The binder covered a patch of Cys-tRNA(Pro)/Cys-tRNA(Cys) deacylase from Peptostreptococcaceae where a strand, several loops and neighboring helices come together. Leucine, valine, methionine and proline gave this surface a nonpolar core, bordered by histidine, charged side chains and accessible backbone groups. All structures and binding effects described here were predicted by computation, and none was measured in a laboratory.

Target sequence: MKTKKTNAMRILEEKNINYTAHEYDSKGFMSGTEVAGKVGFANERVFKTLVTQGEKEYYVFILPSDAELSLKKAAKLAGEKNIHMINPNDLKKVTGYIKGGCSPVGMRKEYKTFIHDSALNQETILVSGGALGCQVEIEPKTLIENFDIQAEDIIQ

Starting minibinder, 83 residues: MRRLRREAIRAMERLVNDGDWAPADRFLRRYGRDRRARRVVRLLRRYLRRYNRQAQRAFAGGMSDEEWEAFKRRLLRDFRRSL

Predicted structure:
């Protein structure tokens, strides 16, 4: 199975960042645990990307797919009084990606981005490659350093 | 109490229908420590937490657009009934 090269993949390649693409046969709407099972990786290594809205800014959070983002911790880290999930129907407008295919790499704009610090316990992690049925495996330190990501405790 | 309930319902309506958090944020800021509003505030917070959890799932590809819309309708209906 061959996935078309995504914007996320092009950016990684432009930056000479090593990654491994993992493709799976997507049957529509899948949990992070189901995705981990399909690609054959432990749940701790599969990360989802969420976009939130503060008063005037968007903030990106990368966390284990089976975890819940803590909006209280997120607000403190972002310096916002309140932070909320964006409306999922606005995902494409804000990020350029679709639901289930939101990569932390290659969004429409550069947004302040945080990753849950458990990523640093892993040699590699999987994040969306920017399309359904596509994960990219990448070293978390490389991801953090190249995209100015802050590692923090962000989960409930 | 009747006015307070209407204001809370309007806040949830703005969120569900328009994706607009501002009325809910204002409601909680105004009434969050008001003992007379304690029950309504607790209920609003509970339903907003449900919204956020399911929004995370919807964003991550865990439900269809139809499921997300159905969830929002159920959430608003159930919130109205809880008051």
């Amino acid at each position: 199975m061959k996935t078309k090269k995504t914007n996320a993949m092009r950016i990684l390649e432009e930056k000479n960042i090593n990654y491994t693409a993992h493709e799976y046969d997507s049957k529509g709407f899948m949990s992070g645990t189901e995705v981990a099972g399909k690609v054959g990786f432990a749940n701790e290594r599969v990360f989802k990307t969420l976009v939130t809205q503060g008063e005037k800014e968007y903030y990106v959070f990368i966390l284990p797919s089976d975890a819940e983002l803590s909006l209280k911790k997120a607000a403190k880290l972002a310096g916002e009084k309140n932070i909320h999930m964006i409306n999922p129907n606005d995902l494409k407008k804000v990020t350029g990606y679709i639901k289930g295919g939101c990569s932390p790499v290659g969004m429409r704009k550069e947004y302040k981005t945080f990753i849950h610090d458990s990523a640093l316990n892993q040699e590699t992690i999987l994040v969306s490659g920017g399309a359904l049925g596509c994960q990219v495996e990448i070293e978390p330190k490389t991801l953090i350093e190249n995209f100015d990501i802050q590692a923090e405790d962000i989960i409930q | 109490m009747r006015r307070l309930r209407r204001e809370a319902i309007r806040a949830m309506e703005r969120l569900v229908n328009d994706g607009d958090w501002a009325p809910a944020d204002r409601f909680l800021r105004r009434y969050g420590r008001d003992r007379r509003a304690r029950r309504v505030v607790r209920l609003l917070r509970r339903y907003l937490r449900r919204y956020n959890r399911q929004a995370q799932r919807a964003f991550a590809g865990g439900m269809s657009d139809e499921e997300w819309e159905a969830f929002k309708r159920r959430l608003l209906r159930d919130f109205r009934r809880s008051l």

The binder's helix 3 lay across the target's L50, M85 and P88, while helix 2 met the target's H84. Each candidate was made from the parent sequence, the best design up to that point, and compared with it.

## Candidate 1: the start of helix 4

The binder change D65->P left the ranking about the same. Proline gave up the salt bridge to target K99 and rested against target F29 instead, and the backbone hydrogen bond between binder F59 and target G100 disappeared. Either these polar links contributed little or the new contact compensated. The parent sequence stayed.

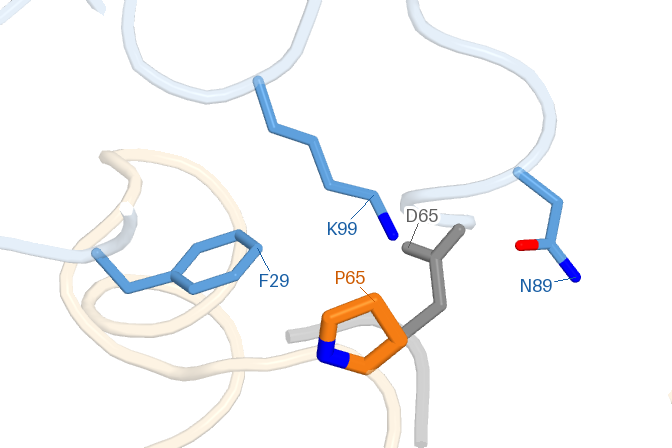
D65->P near target F29, N89 and K99, with the old side chain in gray, the new one in orange and target residues in blue. Here and below, any dashes link polar atoms that lie close in one sampled model; the text goes by what most predictions agree on, which may be fewer bonds.

## Candidate 2: the loop before helix 4

S64->N had no clear predicted effect and was not kept. Both small polar side chains lay against target F29, suggesting that this loop position accepted either. Elsewhere, binder R53 lost touch with target E68.

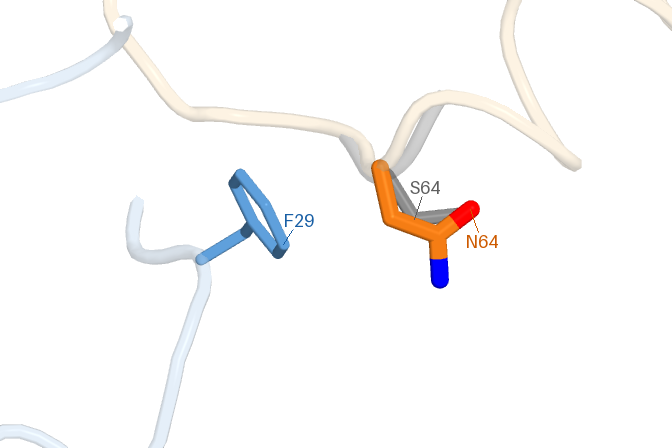
S64->N beside target F29.

## Candidate 3: position 59 in helix 3

F59->Y was predicted to impair binding. Phenylalanine had reached into a pocket formed by target L50, V51, M85, I86, L91 and C102. Tyrosine lay instead along the target's M85 to P88 and hydrogen-bonded to the I86 backbone. The extra hydroxyl probably did not fit the pocket, pushing the ring into a less favorable position. The change was dropped.

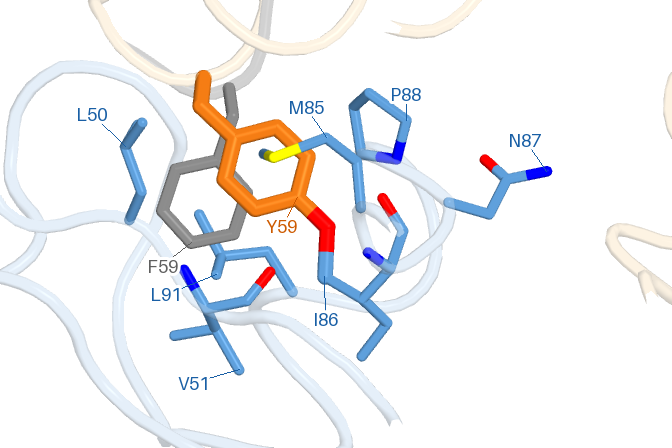
F59->Y among target L50, V51, M85, I86, P88 and L91.

## Candidate 4: position 21 in helix 2

With W21->F, predicted binding was stronger. The smaller ring still lay against target H84, and binder N52 now touched that histidine and hydrogen-bonded to it. Removing tryptophan's bulk may have let helices 2 and 3 settle more closely around H84. This became the parent sequence.

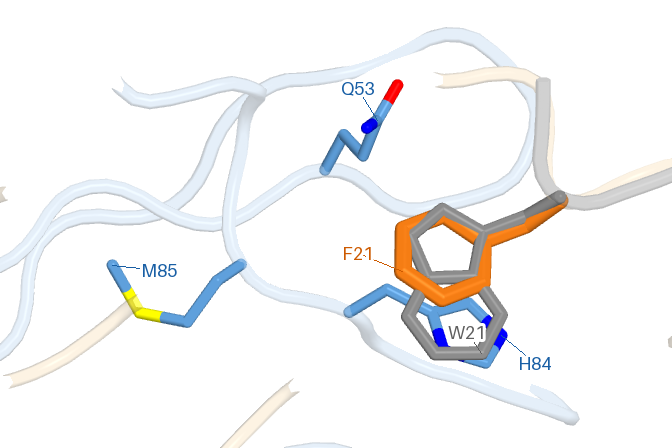
W21->F with target Q53, H84 and M85.

## Candidate 5: position 69 in helix 4

E69->K ranked level with the parent sequence and was not adopted. The glutamate only grazed target N89, and lysine found no lasting partner. Charge apparently mattered little this far out on the rim.

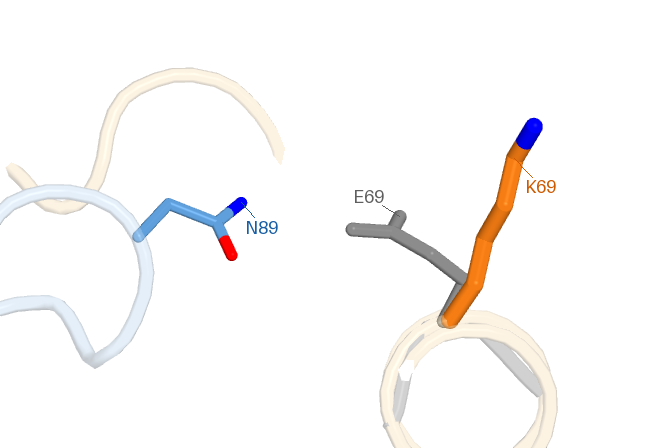
E69->K near target N89.

## Candidate 6: position 55 in helix 3

The predicted effect of A55->V was strongly negative. Alanine had nestled against target M85 and P88, whereas valine touched only M85. Binder N52 also lost its hydrogen bonds to target H84 and the M85 backbone. The branched side chain probably wedged the helix away from the surface, so alanine stayed.

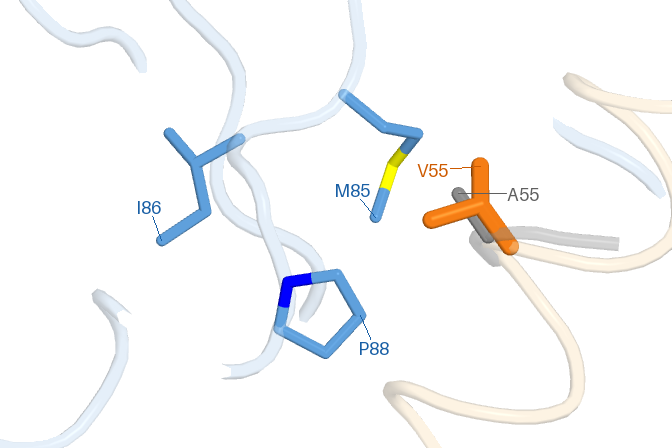
A55->V against target M85, I86 and P88.

## Candidate 7: the side chain at 59

F59->A made little difference to predicted binding. Alanine gave up the ring's pocket contacts, keeping only the backbone hydrogen bond to target G100. The contacts do not explain this tolerance, though it suggests that phenylalanine had gained little overall from its burial. The parent sequence was retained.

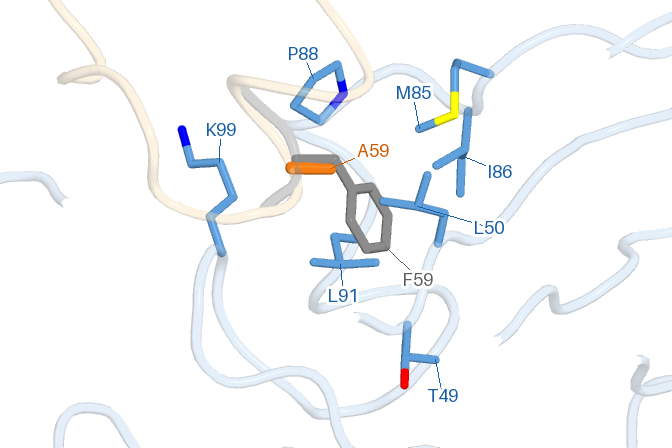
F59->A with target L50, M85, I86 and L91.

## Candidate 8: position 52 in helix 3

N52->I ranked far lower and was discarded. Isoleucine still met target L71 but could not replace the amide's hydrogen bonds to target H84 and the M85 backbone. Binder D25 and A55 lost contacts too, although A60 reached target K48. Asparagine seems to have anchored the helix through polar bonds that a hydrocarbon cannot make.

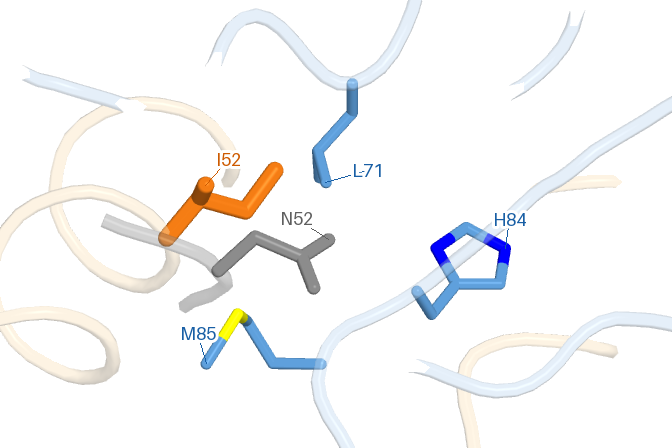
N52->I near target L71, H84 and M85.

## Candidate 9: changes across three helices

Together, D25->Y, R53->Y, D65->E and W68->R made predicted binding much weaker. Binder Y25 kept a hydrogen bond to target H84, but the salt bridges from positions 53 and 65 to target E68 and K99 were gone. Target P88 lost its cover from binder positions 55, 58 and 68, and binder N52 lost its bond to H84. No single change could be blamed, and none was kept.

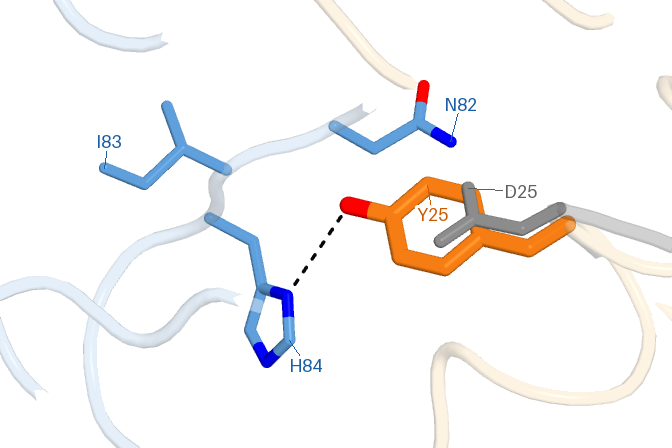
D25->Y beside target N82, I83 and H84.

## Candidate 10: an amide at 59

F59->Q was predicted to improve binding. Glutamine stayed in the pocket against target L50, V51, M85 and L91, kept the backbone link to target G100, and added a hydrogen bond to the target's V51 backbone. Binder N52 also gained contact with target M85.

A nonpolar pocket can still contain a backbone group that needs a partner. Glutamine plausibly satisfied one that phenylalanine and alanine could not, and that tyrosine had missed. This became the parent sequence.

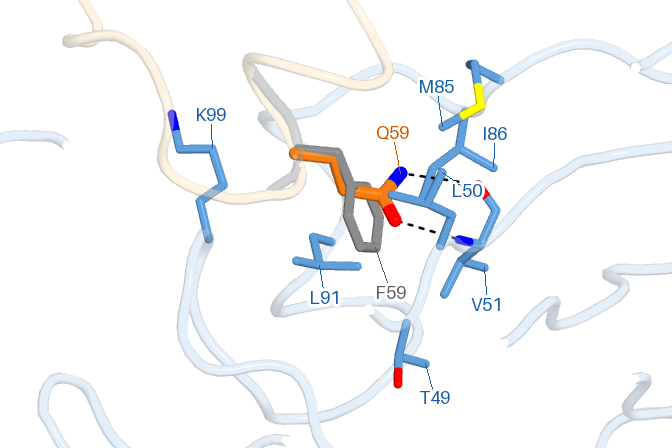
F59->Q among target L50, V51, M85 and L91.

## Candidate 11: positions 21, 52, 59 and 61

The combination of F21->A, N52->P, Q59->F and G61->V ranked far lower. Alanine hardly reached target H84, and binder D25 let go of it. Proline, which also tends to disrupt helices, lost the bond to the target's M85 backbone, and phenylalanine lost the one to V51. Valine touched target F29, M30 and S31 but lacked glycine's backbone bond to M30. The scattered new contacts apparently could not offset these losses, and the set was rejected.

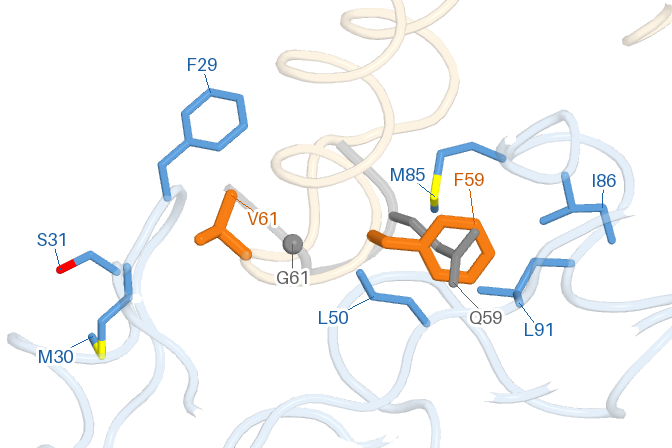
Q59->F and G61->V with target F29, M30, S31, L50 and M85.

## Candidate 12: positions 21, 56, 58 and 59

Predicted binding was weaker with F21->H, Q56->V, A58->D and Q59->F. Histidine hydrogen-bonded to target H84, and aspartate traded contact with target P88 for a salt bridge to K99. However, binder positions 52, 56 and 59 lost their bonds to the target backbone at M85, L69 and V51, respectively. Those bonds may have been worth more than the new ones. The parent sequence stayed.

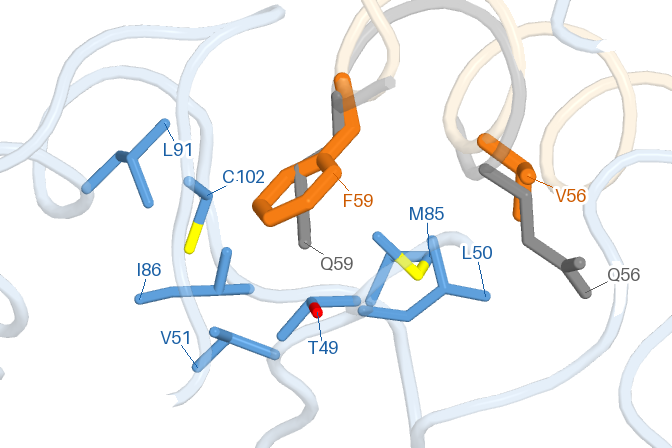
Q59->F and Q56->V with target L50, V51, M85 and L91.

## Candidate 13: positions 1, 15, 23 and 63

M1->S, L15->V, P23->E and M63->L together had a positive predicted effect. Position 63 only brushed target F29 before and after, and the others made no persistent contact with the target. The backbone of binder G19 did gain a hydrogen bond to target Q53. A subtle shift in the binder's fold is possible, but no individual change could be credited. All four entered the parent sequence.

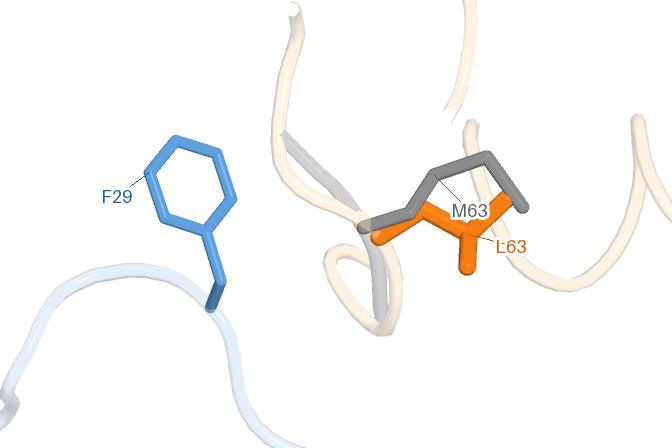
M63->L near target F29.

## Candidate 14: the end of helix 3

A55->L, Q59->N, A60->Y and G61->A were together predicted to impair binding severely. Leucine kept the contacts with target M85 and P88, and tyrosine reached target G32, K48 and S65. The shorter asparagine, however, left the pocket and bonded to the target's I86 backbone instead of V51. Hydrogen bonds from binder positions 19, 52 and 61 were also lost. Crowding and reduced reach may both have contributed, and the set was dropped.

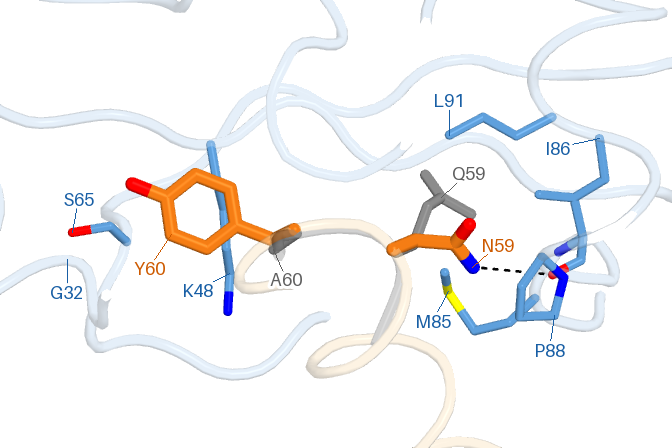
Q59->N and A60->Y with target G32, K48, S65, I86 and P88.

## Candidate 15: an amide at 69

E69->N left predicted binding essentially unchanged and was not carried forward. Like lysine earlier, asparagine gave up the glutamate's faint contact with target N89, at no evident cost.

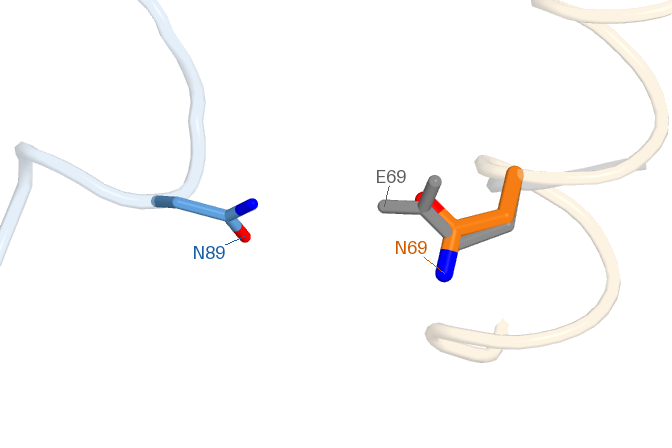
E69->N near target N89.

## Candidate 16: positions 18, 21, 52 and 64

With D18->E, F21->V, N52->R and S64->N, predicted binding was far weaker. Position 18 lost a marginal contact with target N87, while 21 and 64 still touched target H84 and F29. Arginine met only target L71, losing the bonds to H84 and the M85 backbone, and binder G19 and D25 lost hydrogen bonds too. This resembled the result with isoleucine at 52, although that position was not isolated here. The candidate was set aside.

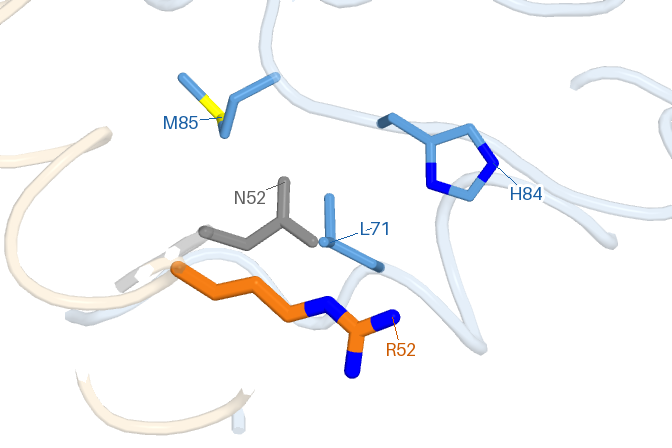
N52->R near target L71, H84 and M85.

## Candidate 17: position 51 in helix 3

Y51->N ranked lower, so tyrosine stayed. The ring had only skimmed target N87 and P88, but without it the neighboring binder N52 lost its hold on target H84 and M85. Tyrosine may have served mainly to keep that part of the helix in place.

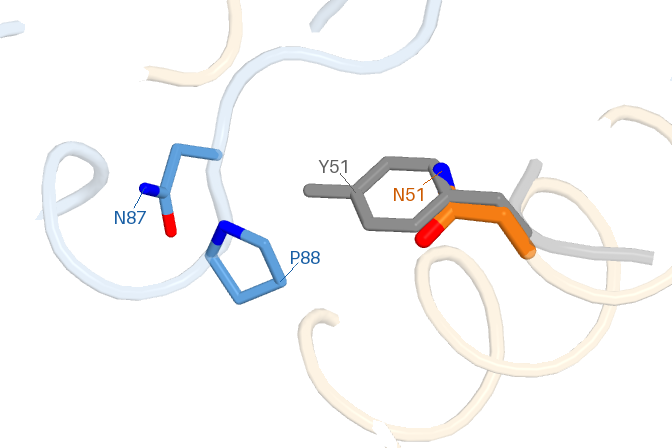
Y51->N near target N87 and P88.

## Candidate 18: the loop before helix 2

The predicted effect of D20->S was neutral. Neither side chain engaged the target, so removing the charge probably left the interface undisturbed. The parent sequence remained.

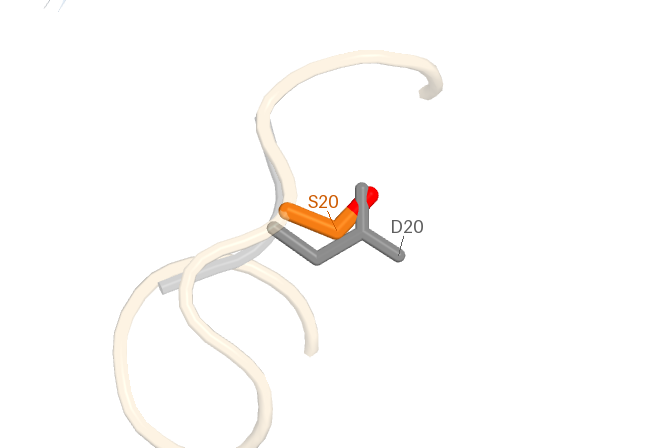
D20->S, with no target residue close enough to be drawn.

## Candidate 19: position 4 in helix 1

L4->A ranked about the same and was not kept. Both leucine and alanine lay clear of the target, consistent with a position that had little role in recognition.

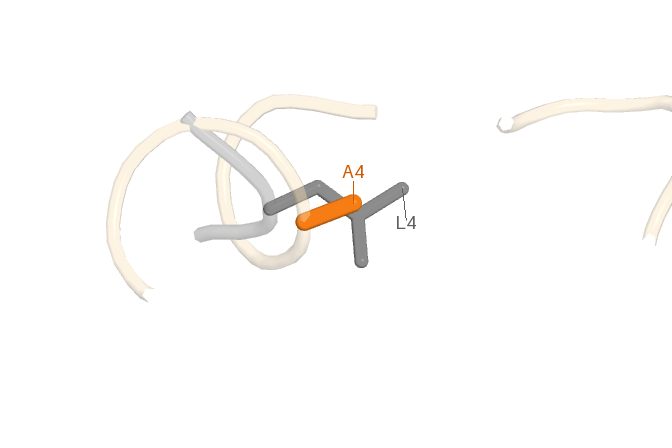
L4->A, with no target residue near enough to show.

## The resulting design

The best design was candidate 13, carrying M1->S, L15->V, W21->F, P23->E, F59->Q and M63->L. It ranked far higher than the starting binder, and its interface was predicted with confidence.

Final sequence: SRRLRREAIRAMERVVNDGDFAEADRFLRRYGRDRRARRVVRLLRRYLRRYNRQAQRAQAGGLSDEEWEAFKRRLLRDFRRSL

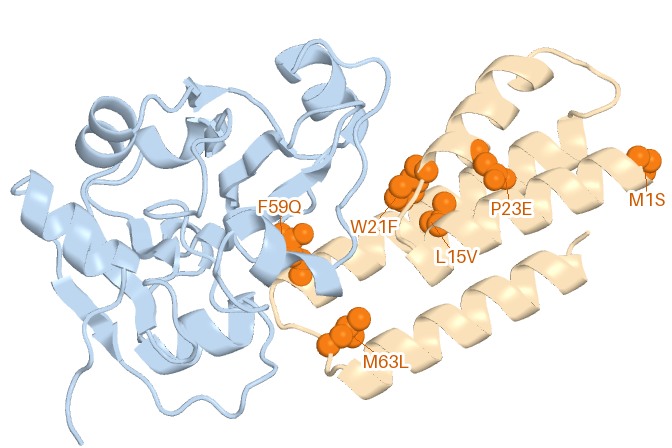
The whole final complex, with the target in pale blue, the binder in pale orange and side chains that differ from the start as orange spheres.

The predictions favored a closely seated helix 3 whose amide side chains bonded to the target's backbone: binder N52 to M85, Q56 to L69, and Q59 to V51. The evidence was clearest for asparagine at 52 and glutamine at 59, since Q56 was changed only in combination. They also favored a small alanine at 55 against target M85 and P88, tyrosine at 51, and phenylalanine over tryptophan at 21, where it joined binder D25 at target H84.

Binder R53 and D65 supplied salt bridges, and A58 and W68 covered target P88, though none was shown to be essential. Binder positions 4, 20, 64, 65 and 69 tolerated the changes tried singly. The predictions argued against branched bulk at 55, tyrosine at 59, and any change that cost N52 its hydrogen bond to the target's backbone.